Engineer: The target is a HigA family addiction module antidote protein from Acidobacteriota, possibly one domain of it: MLLEEFLKPLGLRQVDAAHRLGISVHRLNEIVLGKRGITADTALRLSRLLDTSAQCWMRLQAEWDIHRAIEPAGEPATGFRRRTRARTS

The binder is a nanobody, numbered sequentially rather than by an antibody scheme: QVQLQESGGGLVQAGGSLRLSCAASGTLSNILAMGWYRQAPGKEREFVAAILGGGATNYADSVKGRFTISRDNAKNTVYLQMNSLKPEDTAVYYCAVNDWRGGIRGLRRYWGQGTQVTVSS

Structure prediction before any mutation:
């Protein structure tokens, strides 16, 4: 998702983007799906393709990681599950 | 804060050529790509061509071999040379610039006003 937002508007399919970055389509697909983060190696490749600093991509990844931690996907539905009488308490 | 000025459209016979220009001005941070989209009446806007910040180019299959995108970095101007034009190329052509100020919310996309290209048979 994160990387897809940058690539889709460029008119590049994932296969084309992976080729230009010099990484496997599988590796790029995992980054797009959020199964793999942007590493320094990927950030350097993106920086050459798009004429940016590599630091911009590493900061983006860090910001995303913090965002995901603040949006607690594992936070339970507290009202329903905790408020149903689950125990003789 | 960013302005795109398109020019070069017009009426041309099939087989002819046109050159579109788009000059970007204003506050830009990291231009990730500059490119062209087009929209025919009753159809969705479709990708035509882009040039990436590092210089790589990308084309829609329908224009590959006939259209050439280029950029003048000193002027922040992108060009689309359109050769061997067909009636199917008739559309309003829009310049697009993808700029990134950094971070998750730093992506910006700017569009030009559009320029009409009409290819008569």

How does it sit?

Analyst: Every structure and binding effect here is computed, not measured. Its CDR1 residue Leu32 rests on target Phe6 and Leu50. In CDR2, Leu52 lies against target Leu10, Leu49 and Leu50, while Gly54, Thr57 and Asn58 hydrogen-bond to target Leu49, Arg20 and Gly11, respectively.

In CDR3, Trp100 covers target Phe6, Cys56, Trp57 and Leu60, and Ile104 lies along the target helix from Leu60 to His67. Binder Leu107 meets target Glu5 and Phe6, and binder Arg109 meets target Pro9. From the framework, Tyr37 bonds to that proline's backbone, and Phe47 touches target Leu10 and Gly11.

Engineer: Call the best binder so far the parent sequence. What do the swaps L32F and I104L do to it?

Analyst: They are predicted to boost binding, so this candidate becomes the parent sequence. Both positions keep their partners, with binder Phe32 now offering an aromatic ring to target Phe6 and Leu50. Binder Asn30 gains a hydrogen bond to the target's Asp51 backbone. The ring may fill the hydrophobic patch better, but neither swap is isolated.

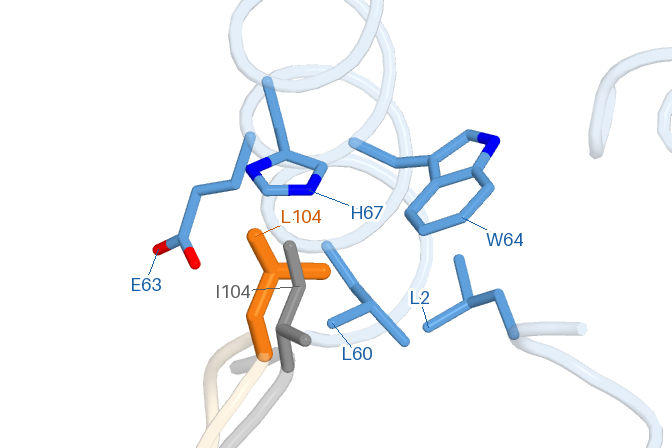
I104L, with the old side chain gray, the new one orange, and target Leu60, Glu63, Trp64 and His67 blue. Throughout, dashed lines are the polar contacts of just the one model drawn; the discussion ignores those that don't recur across predictions.

Engineer: What about F32L with G53D?

Analyst: That candidate is predicted to bind far worse, and it has no reliable placement. Binder Gly53 only grazes target Leu49, Leu50 and Asp51, so an aspartate there might crowd them or repel the target's acid.

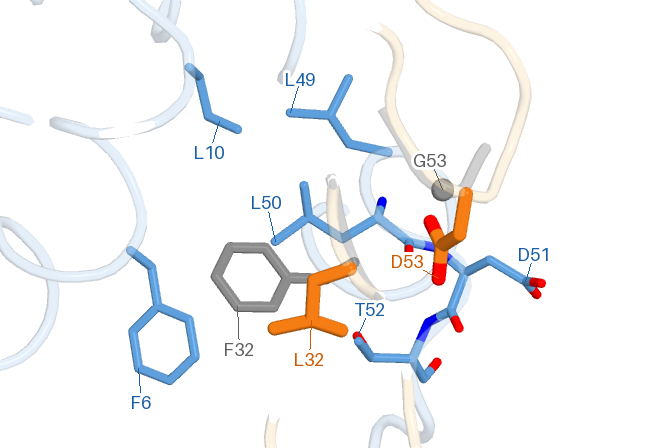
F32L and G53D laid onto the parent's pose, near target Phe6, Leu50 and Asp51.

Engineer: And N98H with L104I?

Analyst: The pair is predicted to stabilize the complex, and both swaps carry forward. Binder position 98 moves its contact from target Pro9 to Leu10, while the restored Ile104 keeps the same helix partners. These small changes don't clearly explain the gain.

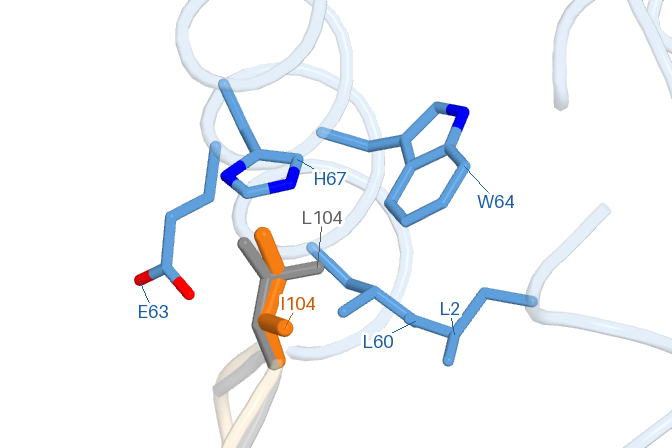
L104I beside target Leu60, Glu63, Trp64 and His67.

Engineer: How do F32E and L52A fare?

Analyst: The candidate is far inferior by the score, with no dependable binding arrangement. Glutamate brings charge to target Phe6 and Leu50, and alanine offers little to cover the target's leucine cluster. Either could undermine hydrophobic packing.

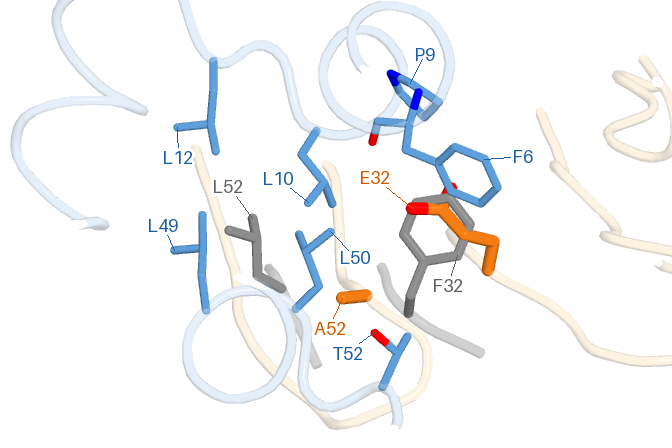
L52A and F32E near target Phe6, Leu10, Leu49 and Leu50.

Engineer: What happens with G53P, N58F and I104L?

Analyst: They are predicted to diminish binding sharply. Binder Phe58 touches target Leu10, Leu12, Arg20 and Leu49, but cannot make asparagine's hydrogen bonds to the target backbone at Leu10 and Gly11. Binder Pro53 makes no lasting contact, and Leu104 retains only packing against target Glu63 and Trp64. Binder Asn30 and Tyr37 also lose their hydrogen bonds.

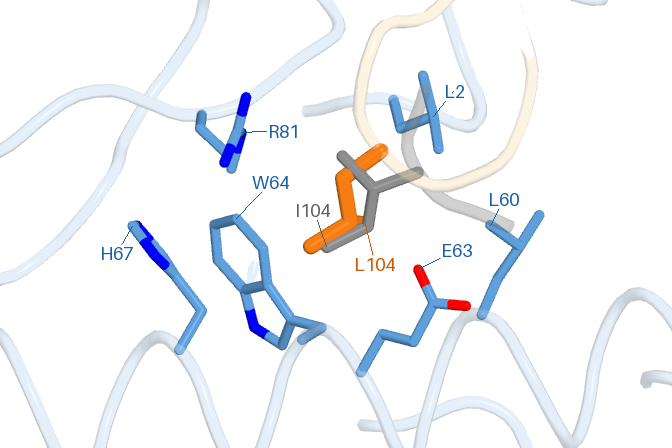
I104L with target Leu60, Glu63, Trp64 and His67.

Engineer: And L52T with G103S?

Analyst: This candidate is predicted to bind worse. Binder Thr52 keeps leucine's partners and adds a bond to the target's Leu49 backbone, while position 103 remains marginal. However, binder Ala33 and His98 leave target Leu10, and binder Tyr37 loses its bond. A small polar residue may cover the leucine cluster less well.

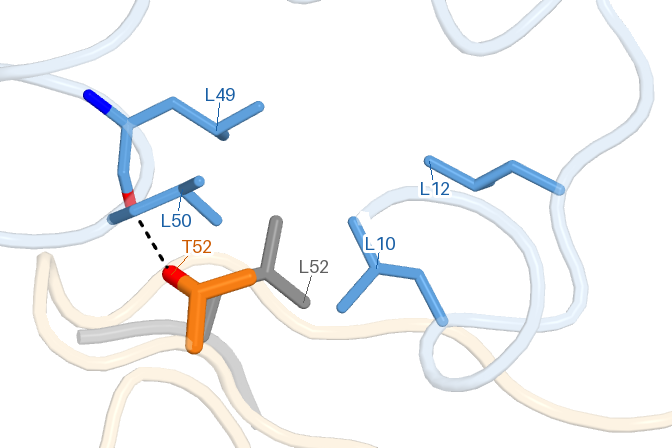
L52T among target Leu10, Leu12, Leu49 and Leu50.

Engineer: What of G54N and H98V?

Analyst: They are predicted to destabilize the complex greatly. Binder position 54 trades its backbone-to-backbone bond with target Leu49 for bonds to target Arg48 and Asp51. Binder Val98 touches target Pro9 instead of Leu10, and binder Asn30 and Tyr37 lose their bonds. The new contacts apparently don't repay those losses.

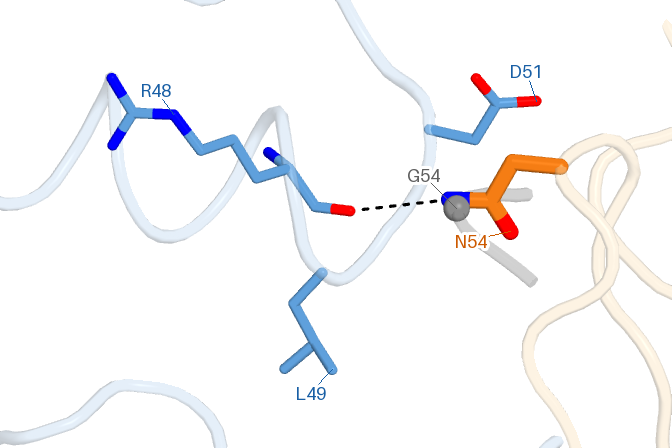
G54N beside target Arg48, Leu49 and Asp51.

Engineer: How does A50F with W100Y compare?

Analyst: By the score, it is far inferior. Binder position 50 still touches target Leu10, but Tyr100 keeps only target Phe6 and Cys56, losing Trp57 and Leu60. Binder Ile104 also loses target Leu60. Tryptophan's larger ring system may suit this hydrophobic surface better, though the bulk added at 50 could contribute.

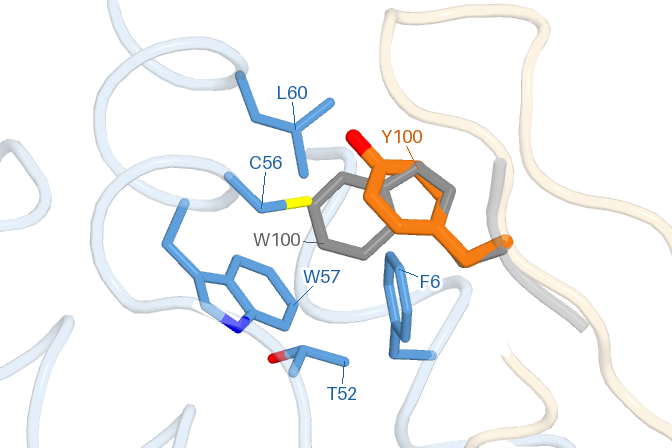
W100Y against target Phe6, Cys56, Trp57 and Leu60.

Engineer: Suppose the swaps are N30S, R105N and L107D.

Analyst: Binding is predicted to diminish greatly, and the nanobody can't be placed with confidence. Binder Arg105 has no consistent contact to lose. Likelier causes are shortening binder Asn30, which bonds to target Asp51, or putting an acid where binder Leu107 meets target Glu5 and Phe6.

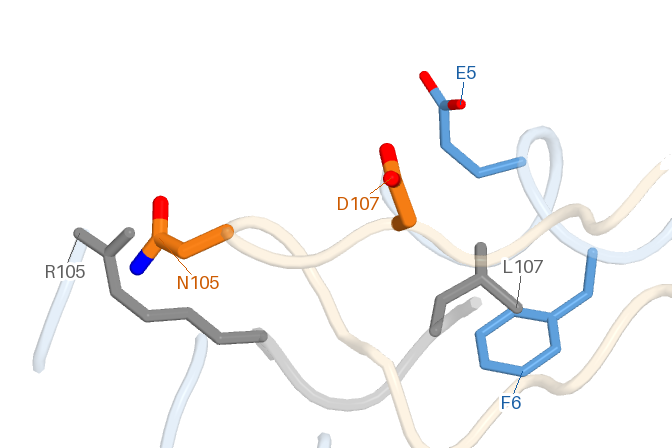
L107D and R105N laid onto the parent's pose, with target Glu5 and Phe6.

Engineer: And N30G with G53P?

Analyst: That candidate is predicted to bind much worse, with no trustworthy pose. Glycine at binder position 30 removes the side chain that bonds to target Asp51, and proline may force CDR2 into an unsuitable shape.

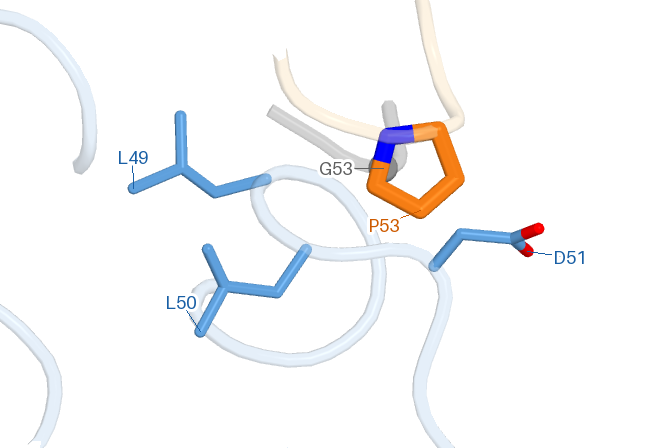
G53P laid onto the parent's pose, beside target Leu49, Leu50 and Asp51.

Engineer: What do N58L, W100F and I104L give?

Analyst: The result is inferior by the score. Binder Leu58 touches target Leu12 and Arg20 but forfeits the hydrogen bonds to target Leu10 and Gly11, a plausible cost. Binder Phe100 keeps tryptophan's partners, and Leu104 exchanges target Leu60 for Leu2. Binder Ala50 and Leu52 also lose contact with target Leu10.

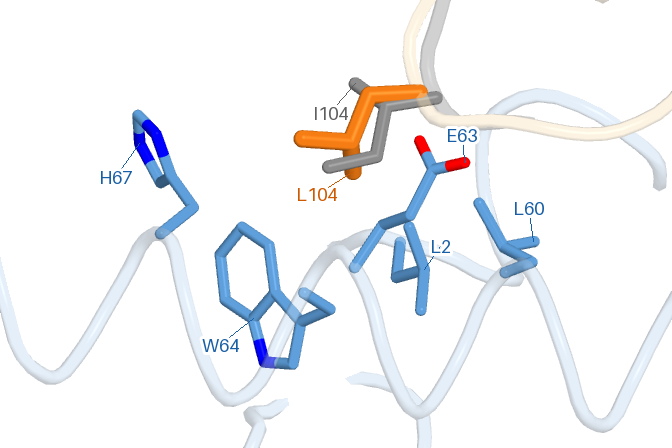
I104L near target Leu2, Leu60, Glu63, Trp64 and His67.

Engineer: How about G53I and G54Y?

Analyst: They are predicted to destabilize the complex severely, leaving its arrangement uncertain. Both binder glycines lie by target Leu49, where bulky side chains could block the close approach that the backbone hydrogen bond needs.

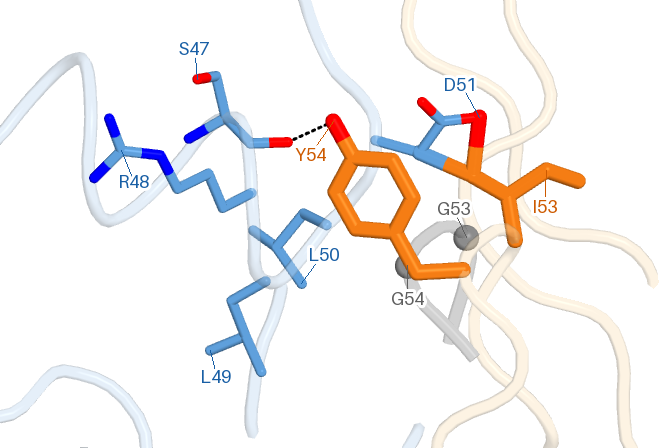
G54Y and G53I beside target Arg48, Leu49, Leu50 and Asp51.

Engineer: And G53P with G106Y?

Analyst: This candidate is far inferior by the score and has no convincing placement. Binder Gly106 has no regular target partner, so contacts say little about that swap. Proline at 53 may again distort CDR2.

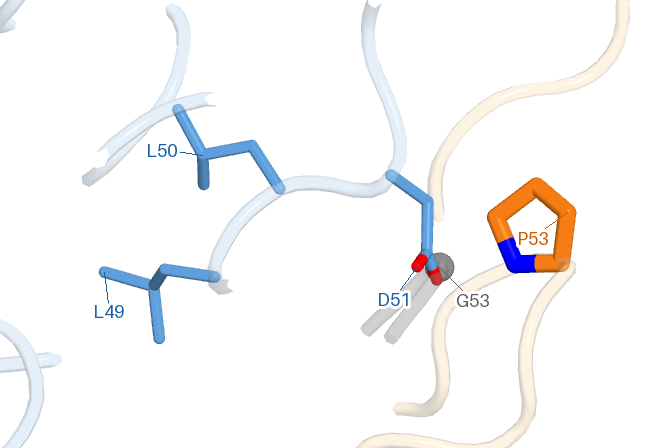
G53P near target Leu49, Leu50 and Asp51.

Engineer: What comes of F32W and G53M?

Analyst: They are predicted to diminish binding substantially. Binder Trp32 keeps target Phe6 but trades Leu50 for Leu10, and binder Met53 only brushes target Asp51. Binder Asn30 loses its bond and Leu52 leaves target Leu49, suggesting that the extra bulk shifts both loops.

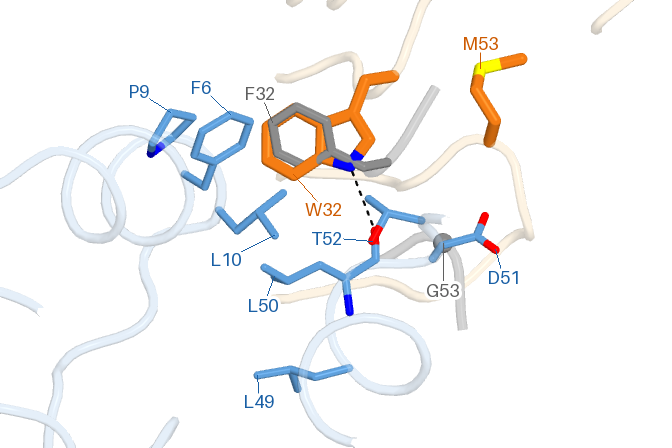
F32W and G53M with target Phe6, Leu10, Leu50 and Asp51.

Engineer: What about G54E, I104Y and R109H?

Analyst: The candidate is predicted to bind worse. Binder Glu54 leans on target Arg48 and Leu49 without glycine's backbone bond. Binder Tyr104 keeps its backbone bond to target Glu63 but no longer packs against it, while binder His109 still meets target Pro9. The missing bond at 54 is one possible cause.

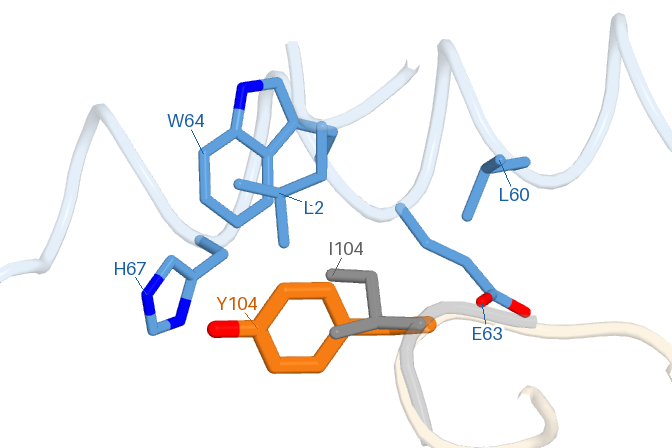
I104Y along target Leu60, Glu63, Trp64 and His67.

Engineer: And N58D with G103S?

Analyst: The pair is predicted to destabilize the complex strongly, and no reliable pose emerges. Binder Gly103 only skims target Leu60 and Glu63. Binder Asn58 probably donates hydrogen bonds to the backbone carbonyls of target Leu10 and Gly11, which charged aspartate cannot do despite its similar shape.

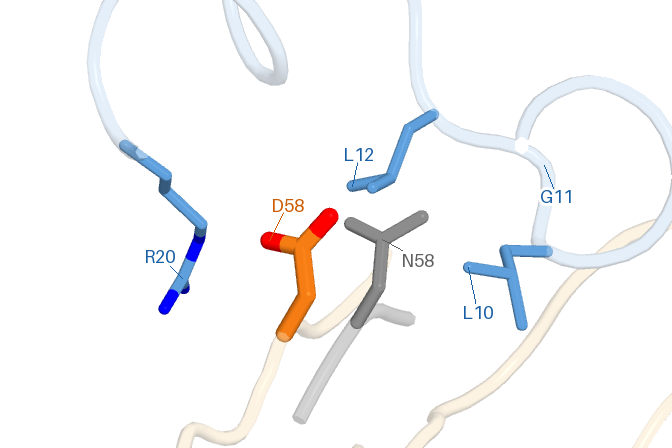
N58D beside target Leu10, Gly11, Leu12 and Arg20.

Engineer: How do I31V, L52F and L107I fare?

Analyst: This candidate is predicted to bind better and becomes the parent sequence. Binder Phe52 keeps target Leu10 and Leu49, gives up Leu50, and reaches Leu12 and Arg20. Binder Val31 remains peripheral, and Ile107 keeps target Glu5 and Phe6. Elsewhere, binder Lys75 gains a salt bridge to target Asp51 and Trp100 adds target Thr52, while binder His98 shifts to target Pro9 and binder Tyr37 loses its bond. The ring's reach may help, but the three swaps share the result.

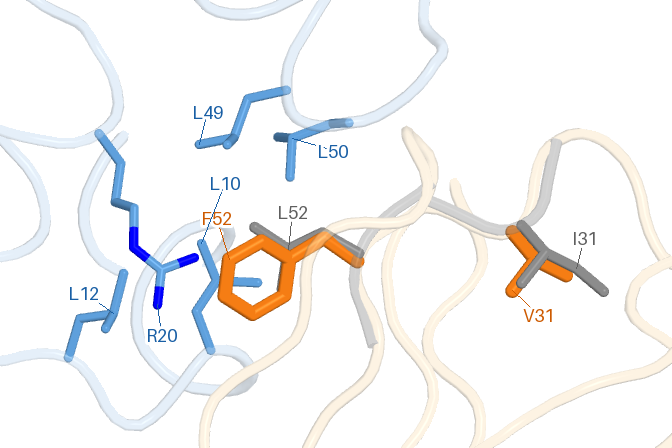
L52F and I31V with target Leu10, Leu12, Arg20, Leu49 and Leu50.

Engineer: What do H98E and R109D do?

Analyst: They are predicted to diminish binding steeply, with the placement unresolved. In this parent sequence, binder Arg109 forms a salt bridge with target Glu5 and bonds to its backbone, so aspartate would likely turn attraction into repulsion. Binder Glu98 adds another negative charge where histidine meets target Pro9.

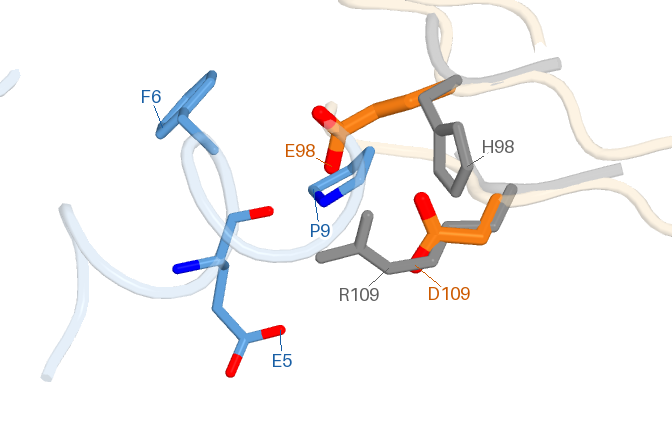
H98E and R109D laid onto the parent's pose, near target Glu5, Phe6 and Pro9.

Engineer: And F52L with H98I?

Analyst: By the score, that candidate is far inferior. Binder Leu52 touches target Leu10 and Leu50 but loses Leu12, Arg20 and Leu49, while binder Ile98 still meets target Pro9. Binder Gly54 switches its bond from target Leu49 to Asp51, which loses its links to binder Asn30 and Lys75. This fits a role for phenylalanine in seating CDR2, without proving it.

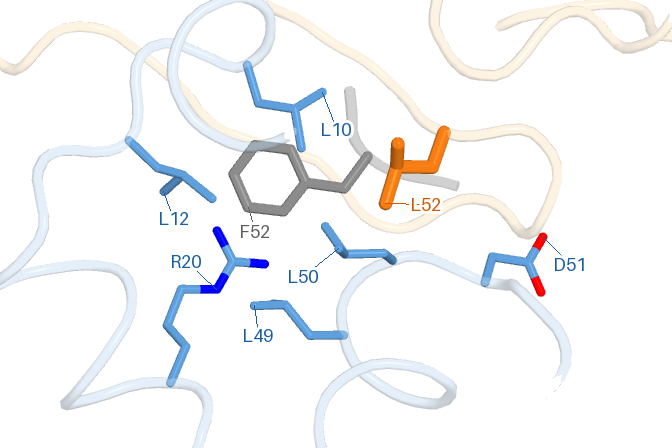
F52L among target Leu10, Leu12, Arg20, Leu49 and Leu50.

Engineer: Which design is best overall?

Analyst: The one carrying I31V, L32F, L52F, N98H and L107I. It is predicted to bind far better than the start, with a confidently modelled interface. Its sequence is: QVQLQESGGGLVQAGGSLRLSCAASGTLSNVFAMGWYRQAPGKEREFVAAIFGGGATNYADSVKGRFTISRDNAKNTVYLQMNSLKPEDTAVYYCAVHDWRGGIRGIRRYWGQGTQVTVSS

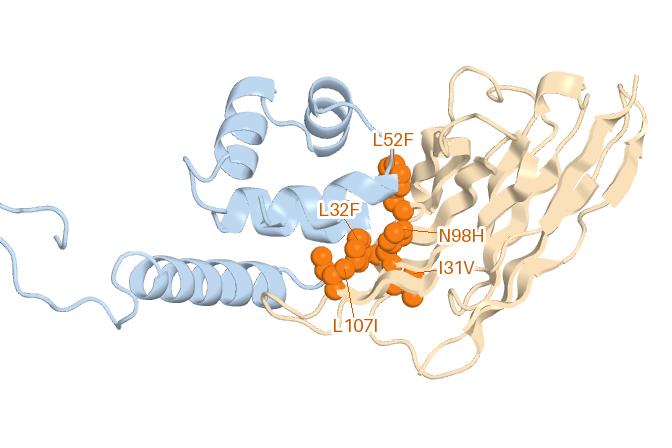
The whole final complex, with the target pale blue, the binder pale orange and side chains that differ from the start as orange spheres.

Engineer: What does this target want from a binder?

Analyst: Swaps always come in groups here, so preferences at single positions are inferences. The predictions favor hydrophobic cover for target Phe6 and the nearby leucines, from phenylalanine at binder positions 32 and 52 and tryptophan at 100. They also favor branched aliphatic side chains at 104 and 107 against the target's helices, with histidine at 98.

Around that core, they favor keeping the binder's polar links: Asn30 and Asn58 to the target backbone, Lys75 to target Asp51, and Arg109 to target Glu5. Glycines at binder positions 53 and 54 appear to let CDR2 approach target Leu49 closely.

They disfavor replacing those glycines, shrinking position 52, removing the hydrogen-bond donor at 58, and placing acids against the hydrophobic patch or near target Glu5 and Asp51.